The target is an archaeal DUF35 domain-containing protein: MSVGEKYVSKNKQPLVNEIPYSILYKHSYGEVSPFFVGLSKKKLLGTVCRNREKHRNGKDLLFLPPRADCPECLAEVTEWVDLTDADIRIYTFTTAYFAGETFLNKVPFTLINIDVQGYDNSYSKLTSILVVDEPGEINISRDEIKIGMKIKPKFRDVPLEKIDASALYFVPAEKP

The starting binder is a 79-residue minibinder: GVSLQEALALVESVLRPLFDRGYIEVADVERDPRGDVVVILYPGDMPESEYDRLRGIRIVVDRYGQVRAMTAEEVAAFN

Predicted starting complex, target first:
């Protein structure tokens, strides 16, 4: 049993795994976080603050994972947006390798941070993995991975009672 | 800040498919001098006799809970 699963199991409210992505708003959104309900329904939901005139860059601020308070204008953030079909691109990526020939079949894997077009993403800290679009396929050729590459979210069937960030992963939006 | 336990839980959540397949395992969790948490991963089949020689994959969790992997260049400079 991992340390993280132990603490989540002992301290969680129903339907909520405590997820560090939302540490800045540790308060529950009631019994069920809309973000995690969204994942269980194959939706990627974020929140947005549209007080552009009060923002540093004059743009709508996207929060993914969601936030309930805007760090620039300090207003409560109550508007949710469905980003499932949005234009999402790789902002940064890191492909992880282990040395040694015996491990080549188990790696590489790629961690990504995403960028949603049309928003200021400065406070969107979502991290996920980039995989091939098949169950059980976690490797992708690193020669095909580029900053700005278009991607789309995918969702594993995870019961809402056990939902966490692993329900979400990303695949290339267009085959190379 | 993010506690060591919270950081570990986040990393395991993000990478659960790899953990479930036995591709990776947690070798160590530590806080770096900047206050970020570093989770060190080894291959799941690695003999324990190799642990001291392998640098592993280093996953950084910053004070805001953002997760990223260190690049090979960062791992080289870190050590």
């Amino acid at each position: 049993m991992s340390v993280g699963e132990k603490y989540v199991s002992k301290n969680k409210q129903p339907l909520v795994n405590e997820i560090p992505y939302s540490i800045l708003y540790k308060h529950s959104y009631g019994e069920v976080s809309p973000f995690f309900v969204g994942l269980s329904k194959k939706k990627l939901l974020g929140t947005v603050c549209r007080n552009r005139e009060k923002h540093r860059n004059g743009k709508d601020l996207l929060f993914l994972p969601p936030r309930a308070d805007c760090p620039e204008c300090l207003a409560e953030v109550t508007e949710w947006v469905d980003l499932t079909d949005a234009d999402i691109r790789i902002y940064t990526f890191t492909t992880a390798y282990f040395a040694g020939e015996t491990f080549l079949n188990k790696v590489p894997f790629t961690l990504i941070n995403i960028d949603v077009q049309g928003y200021d993403n400065s406070y969107s800290k979502l991290t996920s993995i980039l995989v091939v679009d098949e169950p059980g396929e976690i490797n992708i050729s690193r020669d095909e991975i580029k900053i700005g590459m278009k991607i789309k979210p995918k969702f594993r069937d995870v019961p809402l009672e056990k939902i966490d960030a692993s329900a979400l992963y990303f695949v290339p939006a267009e085959k190379p | 800040g993010v506690s060591l336990q919270e950081a570990l839980a986040l990393v395991e959540s993000v990478l659960r498919p790899l953990f479930d397949r036995g591709y990776i395992e947690v070798a160590d969790v530590e806080r770096d001098p900047r206050g970020d948490v570093v989770v060190i991963l080894y291959p799941g089949d690695m003999p324990e006799s190799e642990y001291d020689r392998l640098r592993g994959i280093r996953i950084v969790v910053d004070r805001y809970g953002q997760v990223r992997a260190m690049t090979a260049e960062e791992v080289a400079a870190f050590n």

The site combines a hydrophobic patch, including target F98, F109, L111 and I138, with polar groups around target T94, T127 and D164 to S166. The binder meets it with its first helix and its strands. All structures and binding effects here are computed estimates that experiments would need to confirm. Each mutant is made from and compared with the best design so far, called the template.

## Mutant 1: E12D and I59V

Binder E12, in the first helix, has no steady target contact, while I59, in the third strand, rests on target L111. Here is the predicted call for E12D with I59V: binding is sharply down. No reliable pose emerges, and the template stays. Valine may be too short to reach L111, but aspartate also favors helices less than glutamate does, so either mutation could be responsible.

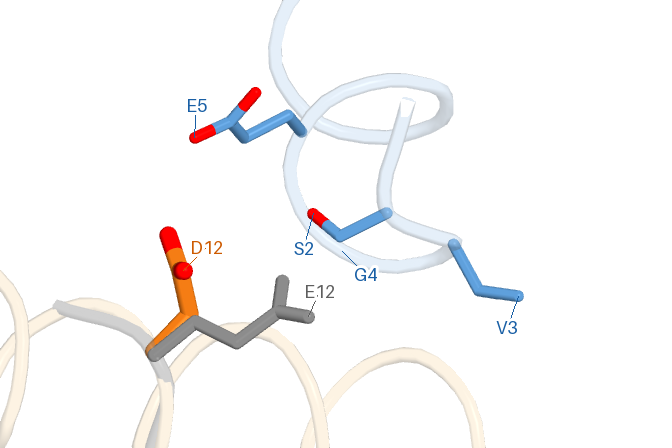
E12D overlaid on the template's pose near target S2 to E5, with the old side chain gray, the new one orange and target residues blue. In every panel, a dashed line is a polar contact in that particular model; some don't hold up in repeat predictions, and the text doesn't count them.

## Mutant 2: L15Y

Binder L15, in the first helix, lies against target F109 and L111. With L15Y, the modelled association seems to deteriorate badly. The binder cannot be placed with confidence, and the mutation is dropped. Tyrosine is bulkier than leucine and carries a hydroxyl, so it probably fits this hydrophobic spot poorly.

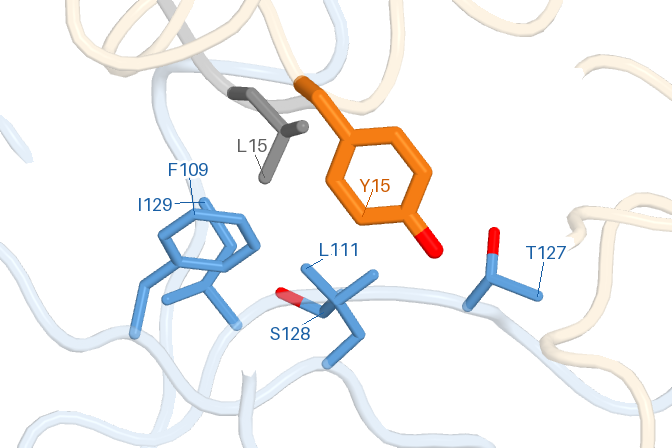
L15Y with target F109, L111 and T127 to I129.

## Mutant 3: Q5E and Y23N

Binder Q5 makes no lasting contact from the first helix, and loop residue Y23 leans on target I138. The Q5E/Y23N form is predicted to grip the target about as tightly. The pose shifts, E5 remains free, and N23 only grazes target F98 and V107. The aromatic ring therefore looks dispensable in this pairing, but the template is unchanged.

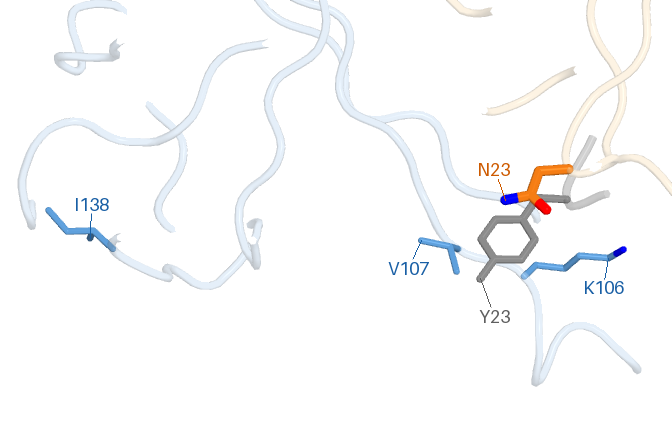
Y23N with target K106, V107 and I138.

## Mutant 4: L8K and S13F

In the binder's first helix, L8 has no steady partner, whereas S13 hydrogen-bonds to the backbone of target A165 and shares a backbone-to-backbone bond with S166. Introduce L8K with S13F and what you get is a steep decline in predicted binding. The pose is uncertain, and neither mutation is kept. Phenylalanine lacks serine's hydroxyl and could crowd this close approach, although the lysine may also contribute.

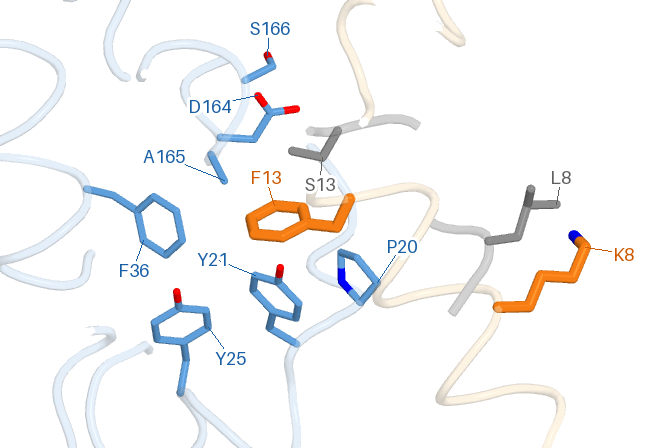
S13F and L8K with target P20, Y21 and D164 to S166.

## Mutant 5: L18D and M46T

Binder L18, in the first helix, touches target F109 and I138, and loop residue M46 touches target F103. The computed call for L18D with M46T is that binding is far down. No dependable pose is found, so the template stands. Burying a carboxylate among hydrophobic groups is costly, which makes L18D a plausible cause, but the shorter threonine could lose contact too.

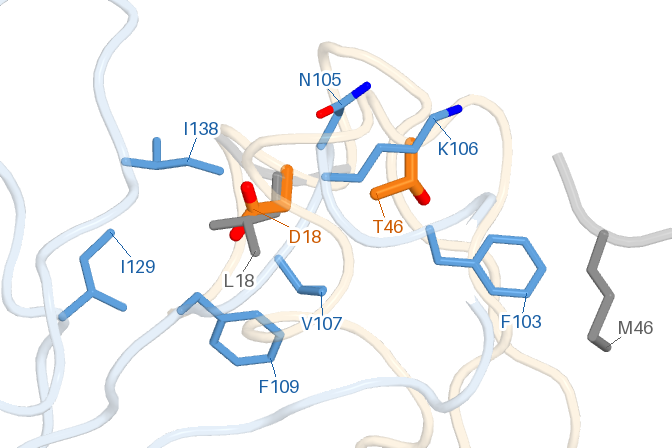
L18D and M46T overlaid on the template's pose, with target F103, F109 and I138.

## Mutant 6: R21E

Binder R21, in the first helix, lies against target G136 and hydrogen-bonds to its backbone. With R21E, the predicted association seems to hold. E21 has no steady contact, but the pose shifts and binder E50 comes to rest on target F103. The lost hydrogen bond may be worth little, or the new contact may offset it. R21E is not carried forward.

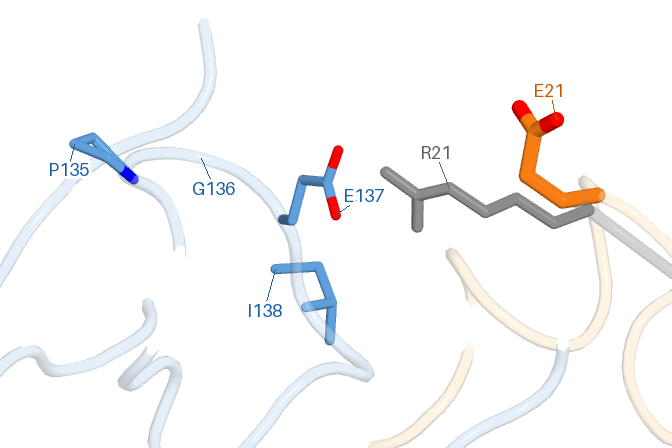
R21E with target P135 to I138.

## Mutant 7: S13G and L15Y

Binder S13 bonds with target A165 and S166, and L15 sits on target F109 and L111. The S13G/L15Y form is expected to grip the target far less tightly. It has no trustworthy pose and is set aside. L15Y alone already produces such a loss, so we learn little about glycine, except that removing the side chain at 13 does not rescue the tyrosine.

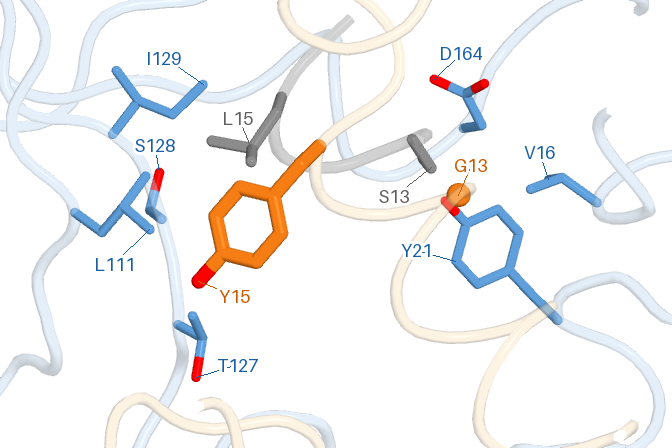
L15Y and S13G with target Y21, L111, T127 and D164.

## Mutant 8: V14N and I57V

Binder V14, in the first helix, brushes target L111 and T127 to I129. I57, in the third strand, nestles against target A96, Y97, F98 and F109. Introduce V14N with I57V and the result is a large decline in computed binding. The placement is unreliable, and the template stays. One mutation adds polarity near hydrophobic groups and the other trims a well-surrounded side chain, so both could weaken packing.

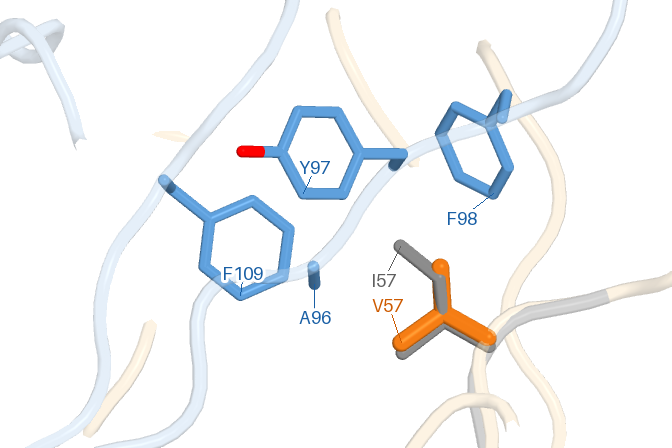
I57V overlaid on the template's pose, with target A96, Y97, F98 and F109.

## Mutant 9: V14I

Binder V14 makes only glancing contact with target L111 and T127 to I129. Here is the predicted call for V14I: binding is up. The pose shifts, and I14 settles firmly against target T127. Isoleucine keeps valine's branched, hydrophobic character and adds one carbon, which likely closes a small gap. This mutant becomes the template.

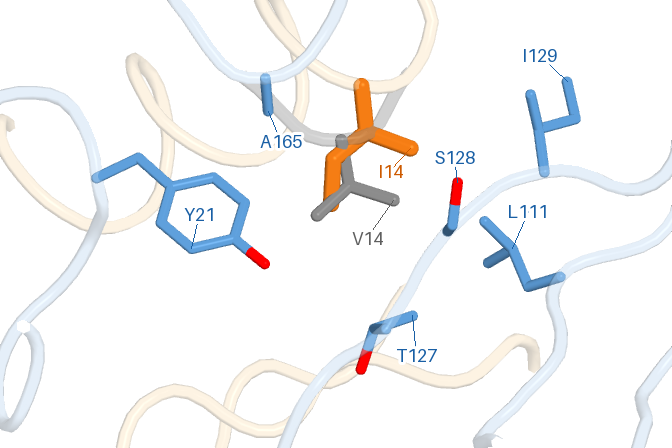
V14I with target L111, T127 to I129 and A165.

## Mutant 10: L8E and E12Q

Neither L8 nor E12, both in the binder's first helix, holds a steady target contact. With L8E and E12Q, the modelled association seems to improve. The new residues also lack steady contacts, but the pose shifts and binder I14 gains packing against target S128. Replacing an unpartnered leucine and moving a negative charge may help indirectly, though the contacts do not show how. Both mutations join V14I in the template.

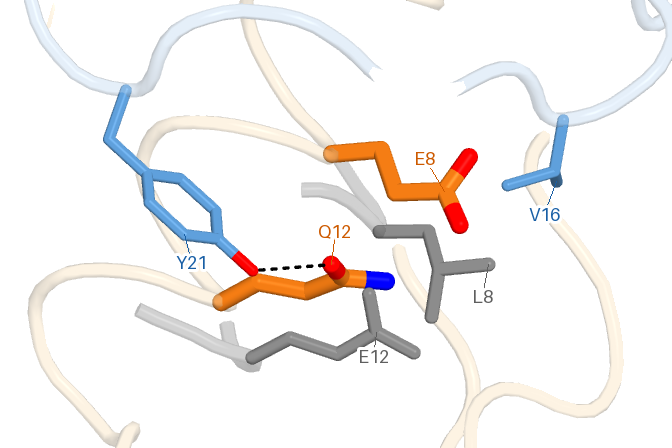
L8E and E12Q with target V16 and Y21.

## Mutant 11: L15N and L41R

Binder L15 now rests on target F109, and L41, in the second strand, skims target F98 and F109. The L15N/L41R form is predicted to grip the target much less tightly. No convincing pose appears, and both mutations are discarded. Putting an amide and a positive charge beside phenylalanines probably disrupts hydrophobic packing, though their effects cannot be separated.

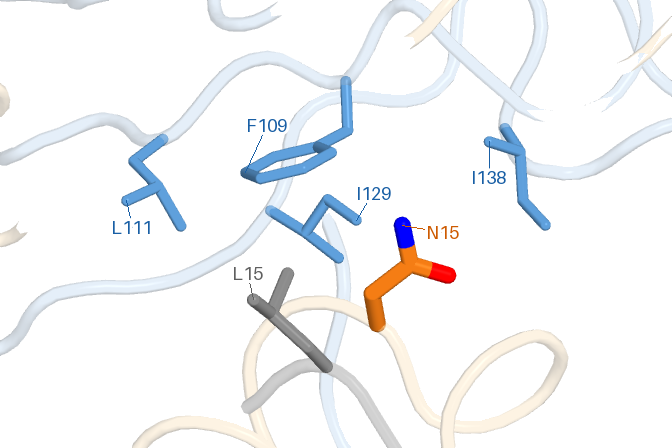
L15N overlaid on the template's pose, with target F109, L111, I129 and I138.

## Mutant 12: G65E

Binder G65, in the fourth strand, lightly touches target K125 and T127. Introduce G65E and what you get is a large drop in predicted binding. The pose is in doubt, so glycine stays. A nearby lysine does not guarantee a useful salt bridge: there may be no room for a side chain, or the backbone may need a shape that only glycine adopts easily.

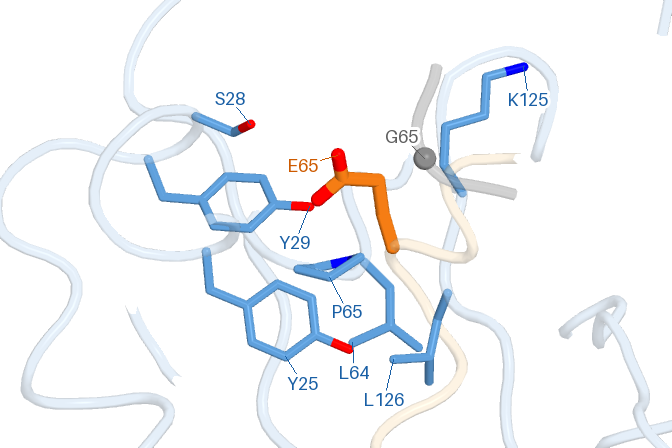
G65E overlaid on the template's pose, with target Y25, Y29, K125 and L126.

## Mutant 13: D45M and I57Q

Binder loop residue D45 forms a salt bridge with target K106, and I57 contacts target A96, Y97, F98 and F109. The computed call for D45M with I57Q is that binding is far down. In a shifted pose, M45 lies on target Y7 to S9, and Q57 retains only target A96 and F98. Binder Q5 and E25 find new partners, while P17, Y23 and P43 lose contacts. The gains apparently cannot repay a lost salt bridge and thinner hydrophobic packing, and the template stands.

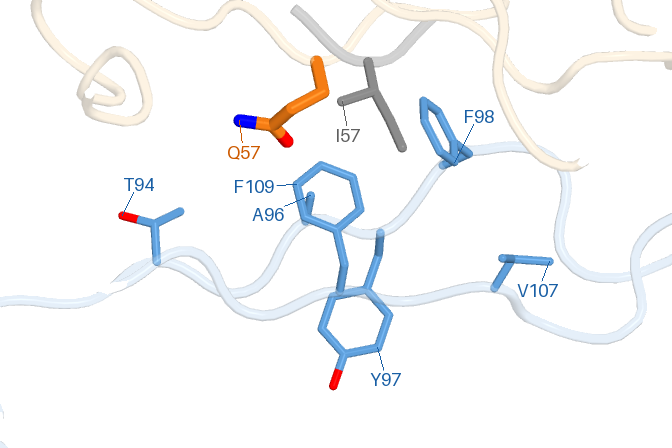
I57Q with target A96, Y97, F98 and F109.

## Mutant 14: A27S

Binder A27, in the first strand, has no steady target contact. With A27S, the predicted association seems to hold. The pose shifts and S27 grazes target V8. Binder L4 packs against target Y7 and binder V29 forms a backbone bond with it, while binder Y64 leaves target K125. These changes may roughly cancel, and the template is unchanged.

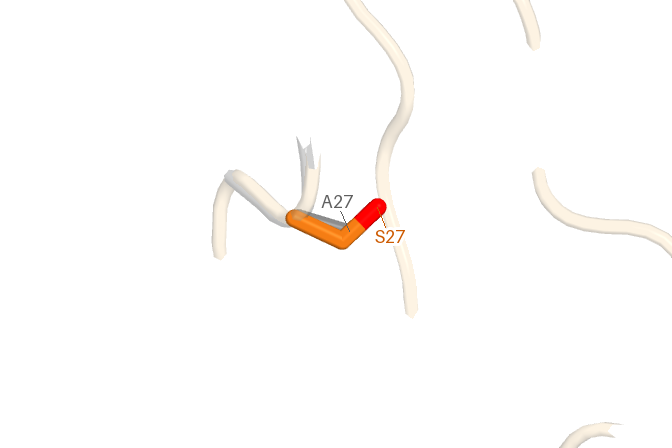
A27S with the old binder overlaid on the new pose and no target residue close enough to draw.

## Mutant 15: A27S and R58Y

Neither binder A27 nor R58, in the third strand, touches the target steadily. The A27S/R58Y form is predicted to grip the target more tightly. In a shifted pose, S27 makes a backbone-to-backbone bond with target S9, while binder P17 and A69 lose packing on target R156 and A96, respectively. Since A27S alone is neutral, R58Y appears to matter, by itself or together with the serine. Y58 has no steady contact, so its role is unexplained. Both mutations are kept.

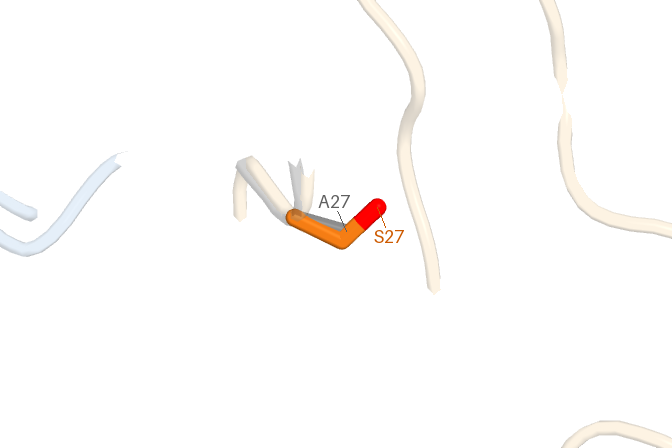
A27S in the A27S/R58Y mutant, with the old binder overlaid on the new pose and no target residue close enough to draw.

## What this target wants

The best design overall carries L8E, E12Q, V14I, A27S and R58Y: GVSLQEAEALVQSILRPLFDRGYIEVSDVERDPRGDVVVILYPGDMPESEYDRLRGIYIVVDRYGQVRAMTAEEVAAFN

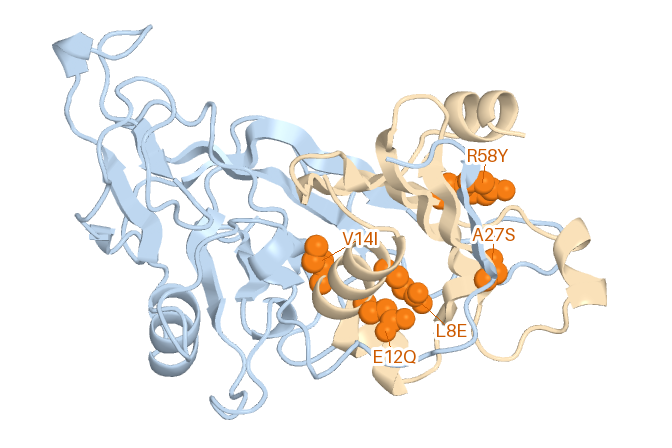
The final complex, with the target pale blue, the binder pale orange and side chains that differ from the start as orange spheres.

This design is predicted to bind far better than the start, with a confidently modelled interface. The predictions favor aliphatic side chains at binder 15, 18, 57 and 59, around target F109, with isoleucine at 14 against target T127. They also favor keeping serine at 13, by target D164 to S166, and glycine at 65. Single mutations support the choices at 14, 15 and 65; the others rest on paired changes.

Polar contacts surround this center. Binder R16 forms a salt bridge with target D164, and binder V67 and A69 make backbone bonds to target T127 and T94. In the final model, binder S27, V29 and R31 pair their backbones with the target's N-terminal strand, flanked by salt bridges from binder E25, E30 and R31. Binder E8 and Q12 now reach the target too, at Y7 and S9 and at P14, respectively. Positions 5, 21 and 23 appear more forgiving.

The predictions argue against tyrosine at 15 and glutamate at 65 and, less directly, against bulk at 13 or shorter, polar or charged replacements in the hydrophobic center.